Substitutions in a minibinder against a DUF538 domain-containing protein

The target was a DUF538 domain-containing protein from Pentapetalae, possibly a single domain of it: MAEKEGGIVKKGHDEGLKLAISLLEEYELPLGLLPLANVIEVGFVRSTGYMWIVQQKKVEHKFKIISKLVSYDTEISGHIDRKKIKKLKGVKAKELMLWPPVSEITVDDPPTGKIHFKSLAGITKTFPVEAFGAGQAHKSHEFRSSTASSLNLSNQNNERNPTNQINKD

The starting binder was an 86-residue minibinder: MEELRRLVKELEELLEKVEARLKEIKEKGEKGPIFSEEDLMQVSSLYFRLMRFEKNADEGDKEAKRLIRRAAKAMQEIWDIYDQQQ

Folding the sequences together gives this model.
Amino acid sequence: MAEKEGGIVKKGHDEGLKLAISLLEEYELPLGLLPLANVIEVGFVRSTGYMWIVQQKKVEHKFKIISKLVSYDTEISGHIDRKKIKKLKGVKAKELMLWPPVSEITVDDPPTGKIHFKSLAGITKTFPVEAFGAGQAHKSHEFRSSTASSLNLSNQNNERNPTNQINKD
Amino acid sequence: MEELRRLVKELEELLEKVEARLKEIKEKGEKGPIFSEEDLMQVSSLYFRLMRFEKNADEGDKEAKRLIRRAAKAMQEIWDIYDQQQ
Repeated sequence: MAEKEGGIVKKGHDEGLKLAISLLEEYELPLGLLPLANVIEVGFVRSTGYMWIVQQKKVEHKFKIISKLVSYDTEISGHIDRKKIKKLKGVKAKELMLWPPVSEITVDDPPTGKIHFKSLAGITKTFPVEAFGAGQAHKSHEFRSSTASSLNLSNQNNERNPTNQINKD
Repeated sequence: MEELRRLVKELEELLEKVEARLKEIKEKGEKGPIFSEEDLMQVSSLYFRLMRFEKNADEGDKEAKRLIRRAAKAMQEIWDIYDQQQ
């Protein structure tokens, strides 16, 4: 609450997403880093770099180049600076069956083509920057504009997650 | 298997410790760190041990898989507390 004081706020998906992408661009971060869906608001305090994002539902997004699933909670916040986001909250990156939270994201300077995701206690995973380019954030949405067979399959995903089948001995 | 059972115990004990500290802080109305530096080092050590077991688990060893899932649940709960309290 106090961290948001003095910040600009953009409400609604189009204006909120526009602000989030403009901040990524200004601070030299990959434009597909935050694949947000139904954005309610995005805010930013320029004097501190504090950024917050509220979206309607949690997003789980697969970055195809690195075959990694990253989750983005309904509330995300962090401190954005040149080529990094510190004190990040609301983002987790799947490792096998675990979802370690991501506390910092850093792009190398000088450039090496690499971006680093840090978790609690210095746990770090390194990826190519191109995995998070602008086109990587929205590819599944473009396929949904087609009305072909995708509607027929949605009914069959109602049941279960695999968690129920394996654990119920 | 003894090492995996020990890992589960260590994770669940750390979770209990962190939950108890969180409860104490809320009851006193004070703010303070839930995790000591030693706790954070322990979380890191436990994470890498769990990842090693998960990578090497025999798909046919039901007891090992059960223990790994139990450890992962505890680890995730610890992380959720950390992430929400920052």

Every structure and binding outcome described here was predicted by computation, and none was measured.

The first design made the substitution R69Q in helix 3 of the starting binder, where the arginine lay against the target's M97. The predicted effect on binding was no change. The glutamine only grazed M97, and the binder's L50 lost contact with the target's L98, both apparently at little cost. The starting binder remained the current lead.

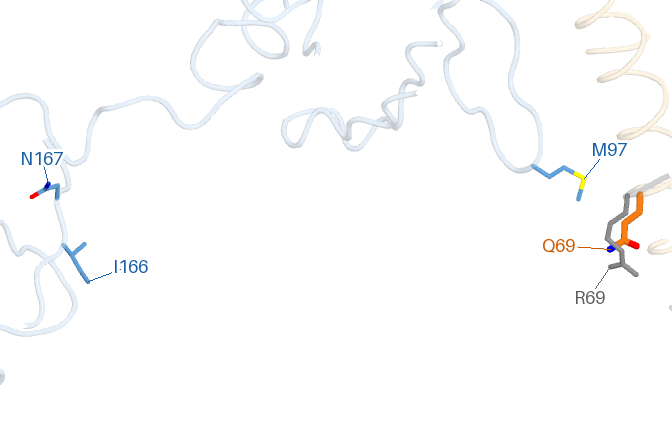
R69Q with the target's M97, I166 and N167, showing the old side chain in gray, the new one in orange and target residues in blue. Only one of the repeated predictions is pictured each time, with dashes for its possible hydrogen bonds; the text goes by what most predictions agree on, which may be fewer bonds.

W79F, also in helix 3, replaced a tryptophan that touched the target's L98, W99, P100, P101 and L120. The substitution was predicted to stabilize the complex greatly. Phenylalanine kept all of these partners, while the binder's A72 lost touch with L98. The contacts alone did not explain the gain, although a smaller, wholly nonpolar ring may have fitted this leucine- and proline-rich surface more comfortably. This design became the current lead, and W79F was carried forward.

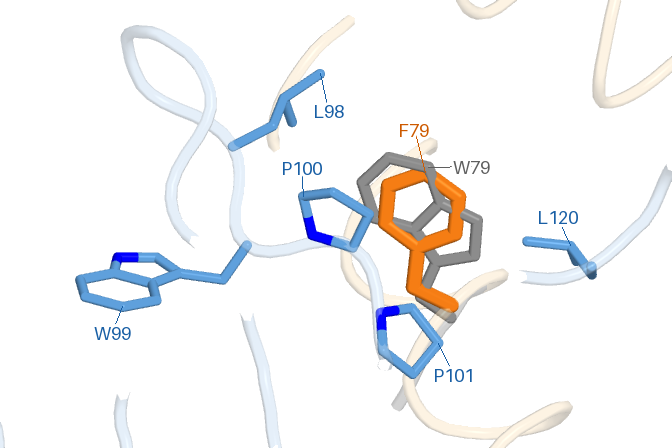
W79F with the target's L98, W99, P100, P101 and L120.

E54K reversed a charge in helix 2, where the glutamate rested against the target's L96 and M97 and hydrogen-bonded to the M97 backbone. With E54K, the modelled complex seemed just as tightly bound. Lysine touched both residues but lacked the hydrogen bond. The binder's M51 traded the target's E95 for L98, F79 left the target's W99, and D80 lost its salt bridge to the target's K92. Neither polar link appeared essential, and the lead stayed as it was.

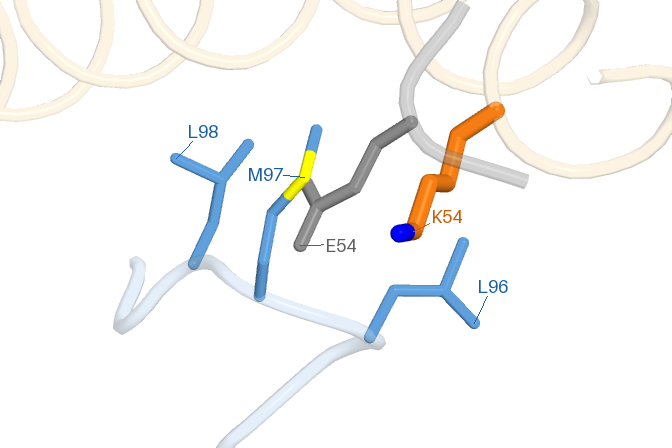
E54K with the target's L96, M97 and L98.

I68H changed a helix 3 isoleucine that leaned on the target's M97. As far as predicted binding went, I68H was detrimental, and it was dropped. Histidine still reached M97, so no lost contact accounted for the result. A flat, polar ring was probably a poorer partner for methionine than a compact hydrocarbon side chain.

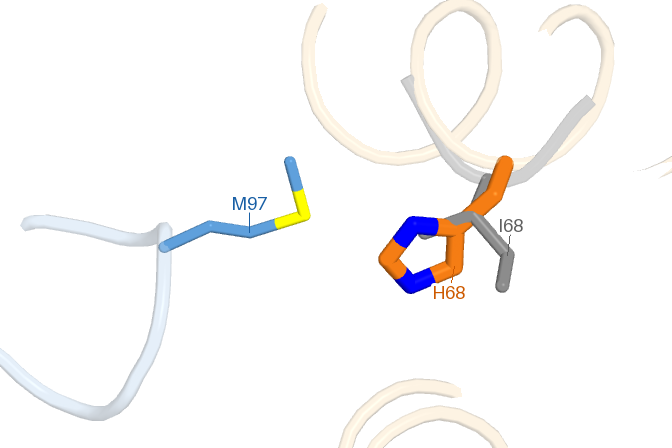
I68H with the target's M97.

Y47L, in helix 2, replaced a tyrosine that lay against the target's L98 and I123. Judged against the current lead, this variant's predicted hold on the target was far looser. Leucine kept I123 but lost L98, and the salt bridge from the binder's D80 to the target's K92 disappeared. That bridge had also been lost with E54K at no evident cost, so the likelier cause was that leucine, though hydrophobic, could not span the same surface as tyrosine.

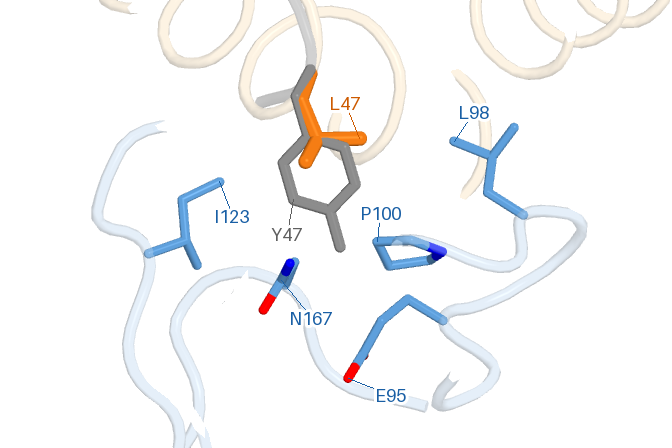
Y47L with the target's E95, L98, P100, I123 and N167.

Y47Q put a flexible, polar side chain in place of the same tyrosine, the partner of the target's L98 and I123. The computed verdict on binding was a loss. Glutamine merely brushed L98, P100 and I123 on the target. The binder's M51 also parted from the target's E95, and the D80 salt bridge was again absent. A slender amide probably could not replace the broad face of an aromatic ring, and Y47 was retained.

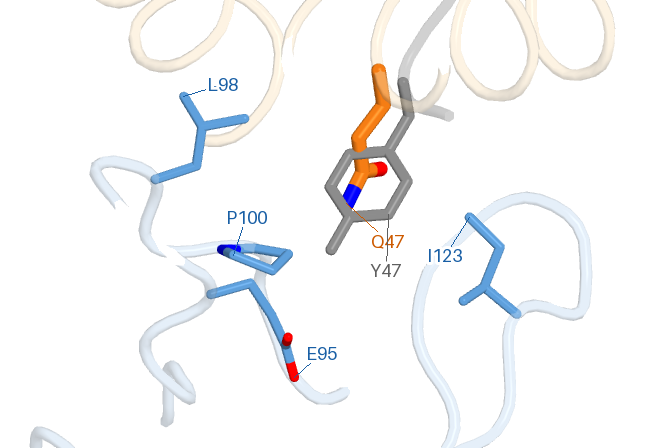
Y47Q with the target's E95, L98, P100 and I123.

R69E reversed the charge of a helix 3 arginine that, in the current lead, had no consistent contact with the target. The substitution was predicted to leave the stability of the complex unchanged, and it was not adopted. Glutamate made only glancing contact with the target's M97. With positive, neutral and negative side chains all faring alike, this position seemed too peripheral for charge to matter.

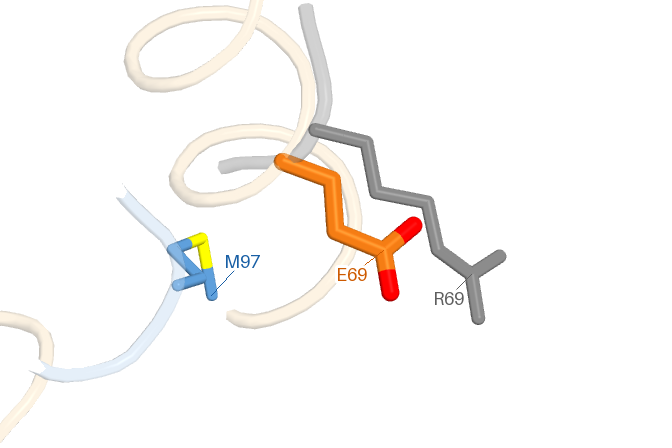
R69E with the target's M97.

Q76V altered a helix 3 glutamine that lay against the target's W99 and hydrogen-bonded to its backbone. With Q76V, the modelled complex seemed far more loosely bound, and the design was discarded. No reliable binding arrangement emerged, so the valine's contacts could not be described. Valine is shorter, has no side-chain group for hydrogen bonding and is less suited to a helix, and any of these could have contributed.

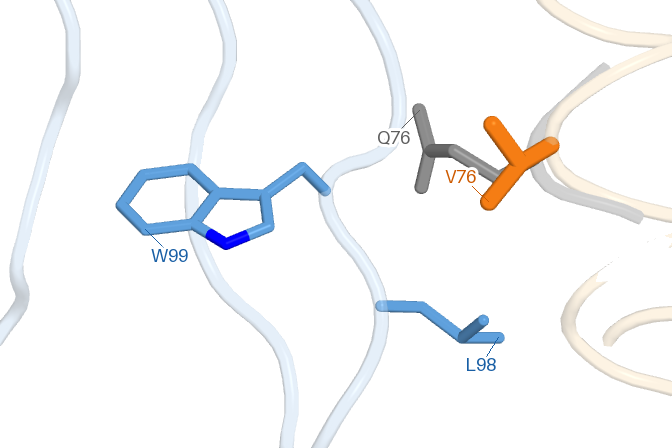
Q76V with the target's L98 and W99.

Q86K changed the binder's last residue, which sat beyond helix 3 and used its backbone to hydrogen-bond with the target's K89. In terms of predicted binding, Q86K was neutral. Lysine kept that bond, as a backbone interaction allows, and its contacts now took in the target's K89 and S103. Extra contact at a chain end, which is often mobile, seemed to be worth little. The lead kept Q86.

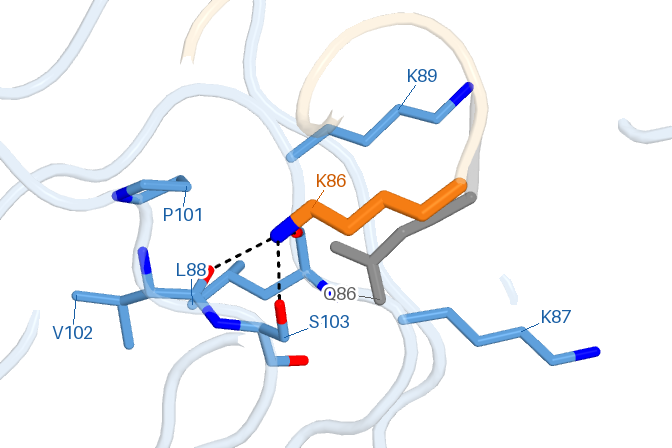
Q86K with the target's K87, L88, K89, P101, V102 and S103.

A72E introduced a longer, charged side chain into helix 3, where alanine touched the target's M97. Relative to the current lead, the variant's computed grip was neither firmer nor looser. Glutamate reached the target's L98 as well as M97, but the binder's I68 lost contact with M97 and E54 lost its hydrogen bond to that residue's backbone. The gain and the losses may have cancelled, and the substitution was left behind.

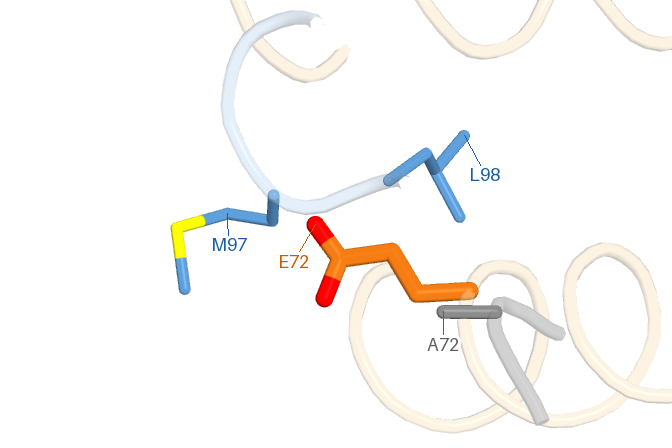
A72E with the target's M97 and L98.

L40M exchanged one hydrophobic residue for another in helix 2, where leucine met the target's L120 and A121. The prediction for binding was no change. Methionine kept both partners, and the binder's V43 picked up a contact with A121. The two similarly sized side chains appeared to cover this patch equally well, so the lead kept L40.

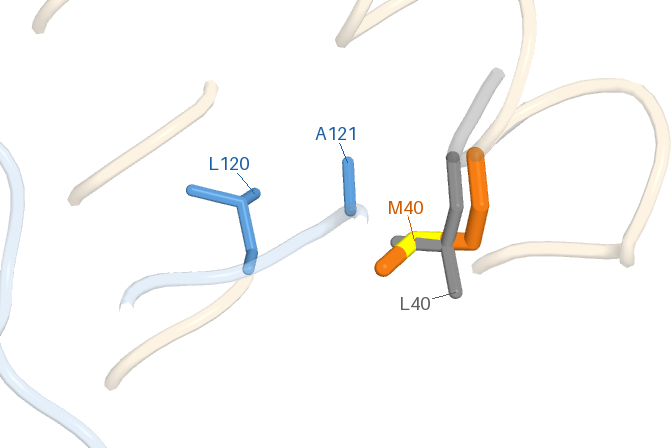
L40M with the target's L120 and A121.

I68M returned to the helix 3 isoleucine beside the target's M97. This substitution was predicted to destabilize the complex, and it was not kept. The new methionine scarcely touched M97. Since both a polar ring and a flexible nonpolar chain had fallen short here, the position probably depended on isoleucine's compact, branched shape as well as its hydrophobicity.

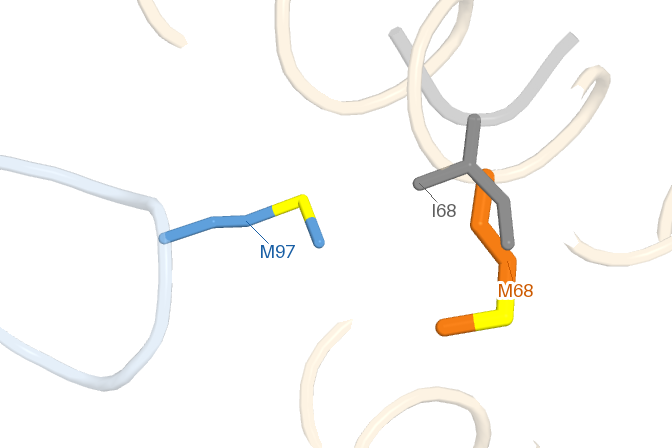
I68M with the target's M97.

L50I swapped a helix 2 leucine, in contact with the target's L98, for its isomer. With L50I, the predicted complex seemed much more loosely bound, so L50 stayed. Isoleucine made no lasting contact with the target. The binder's M51 reached L98 instead, and E54 lost its hydrogen bond to the backbone of the target's M97. With size and hydrophobicity unchanged, the side chain's shape may have disturbed the fit around this target loop.

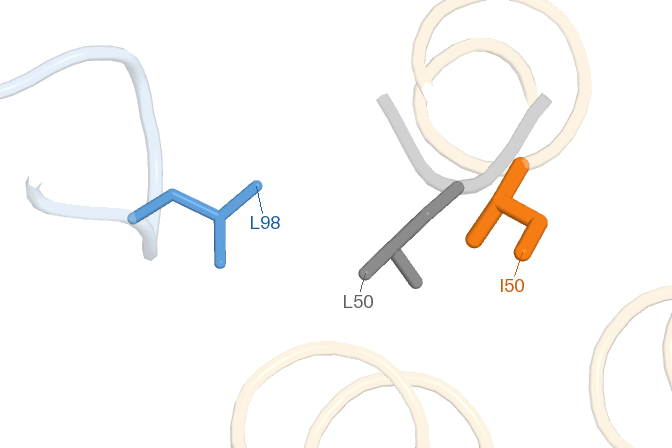
L50I with the target's L98.

L50V shortened the same leucine next to the target's L98. For binding the target, L50V was computed to be neutral, and the lead was unchanged. Valine preserved the L98 contact, and nothing shifted elsewhere. Valine and isoleucine both branch close to the backbone, so branching alone could not explain the L50I result. Isoleucine's extra carbon may have been awkwardly placed, though the contacts did not establish this.

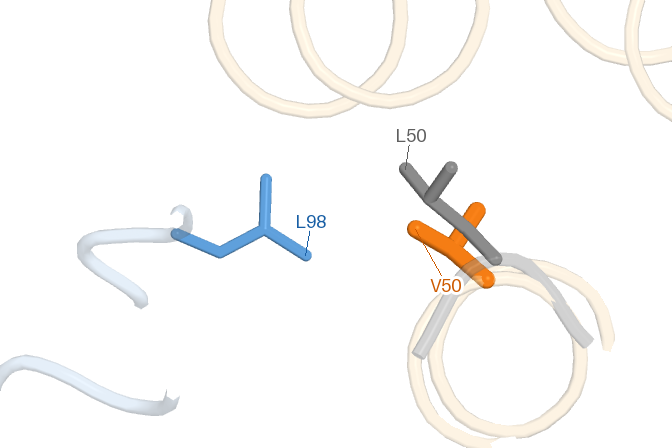
L50V with the target's L98.

Y47S removed the ring that helix 2 presented to the target's L98 and I123. Compared with the current lead, this variant was predicted to hold the target far more loosely, and it was set aside. Serine had no stable contact with the target, and the salt bridge to the target's K92 passed from the binder's D80 to D83. Such a small, polar residue most likely left the hydrophobic surface uncovered.

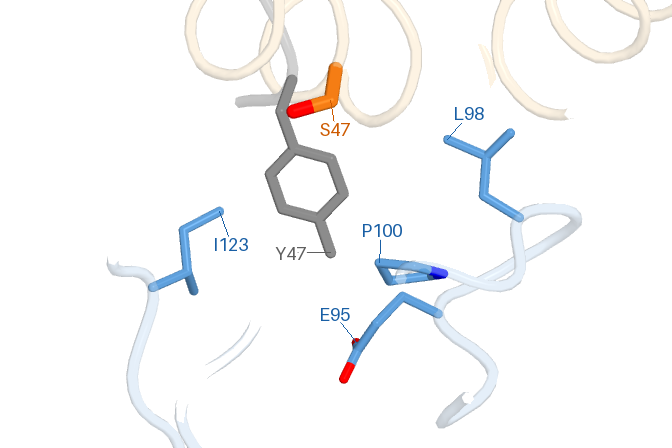
Y47S with the target's E95, L98, P100 and I123.

S44R lengthened a helix 2 serine that only skimmed the target's A121 and I123. The predicted result for binding was a gain. Arginine hydrogen-bonded to the backbone of the target's A121 and G122, while the binder's M51 moved from the target's E95 to L98. Arginine's reach and its hydrogen-bond donors suit the exposed carbonyl oxygens of a loop, which plausibly explained the improvement. The design carrying W79F/S44R became the current lead.

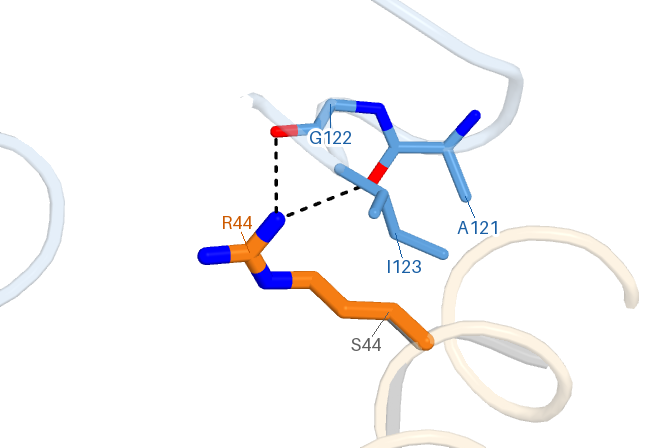
S44R with the target's A121, G122 and I123, with the old binder superimposed on the new pose.

R69E was then made in this new lead, where the helix 3 arginine lightly touched the target's M97. The computed stability of the complex was unchanged. Glutamate made similarly faint contact with M97, again suggesting that position 69 contributed little whatever its charge. The lead kept R69.

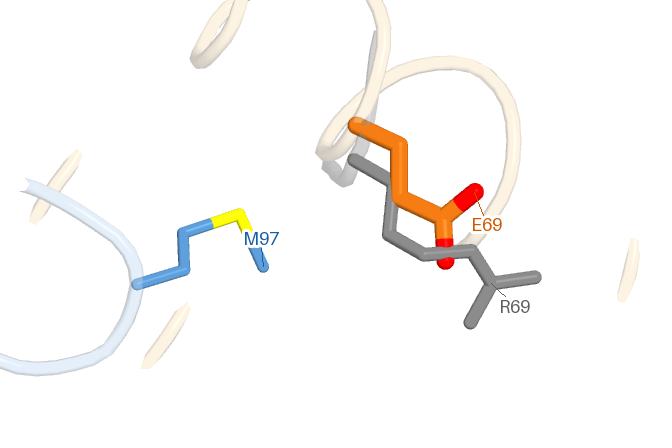
R69E with the target's M97.

Y47H placed a smaller, more polar ring where the helix 2 tyrosine met the target's L98 and I123. With Y47H, the modelled complex seemed far more loosely bound, and the substitution was rejected. Histidine touched the target's P100 in place of those two residues. The binder's R44 settled against the target's A121 and I123 but lost its hydrogen bond to G122, and M51 lost the target's L98. The binder's D83 also came close to the like-charged D73 of the target. Taken together, the variants at position 47 suggested that a large, mostly nonpolar ring was needed.

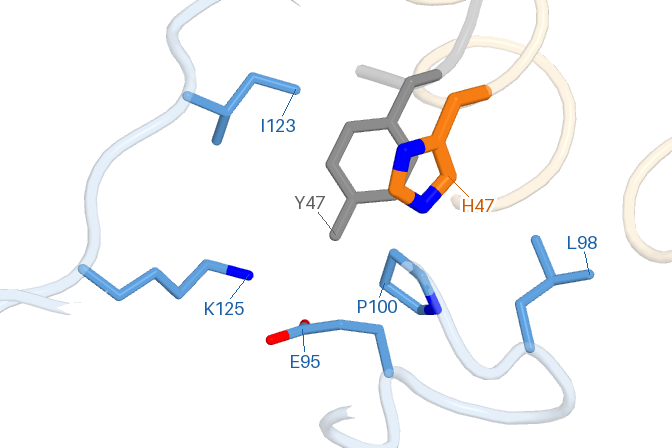
Y47H with the target's E95, L98, P100, I123 and K125.

The best design overall carried W79F/S44R. It was predicted to bind far better than the starting binder, with a confidently modelled interface, and had this sequence: MEELRRLVKELEELLEKVEARLKEIKEKGEKGPIFSEEDLMQVRSLYFRLMRFEKNADEGDKEAKRLIRRAAKAMQEIFDIYDQQQ

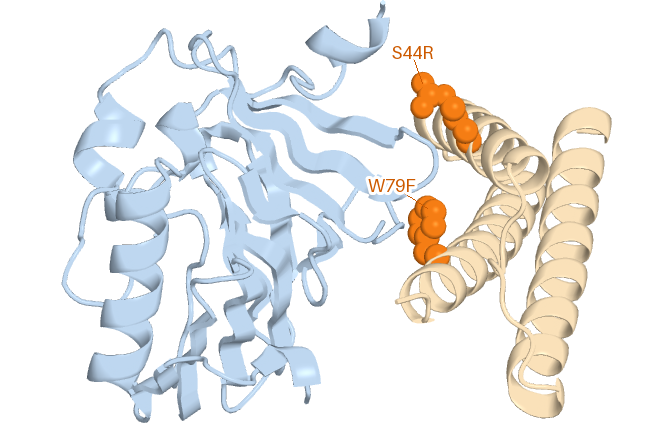
The whole final complex, with the target in pale blue, the binder in pale orange and the substituted side chains, R44 and F79, as orange spheres.

For this target, the predictions favored a binder whose helices 2 and 3 covered the largely hydrophobic stretch from the target's L96 to P101, together with its L120 to I123. Two aromatic binder residues were central: tyrosine at 47, spanning the target's L98 and I123, and phenylalanine in preference to tryptophan at 79, against L98 through P101 and L120. Around them, the predictions favored isoleucine at 68 beside the target's M97, and leucine or valine at 50. The preferred polar residues were those able to hydrogen-bond to the target's backbone, with arginine at 44 for A121 and G122, and glutamine at 76 for W99.

The predictions argued against smaller or more polar residues at binder position 47, histidine or methionine at 68, isoleucine at 50 and valine at 76. The substitutions tried at 40, 54, 69, 72 and 86 were tolerated but brought no predicted gain, even where they added contacts or reversed a charge.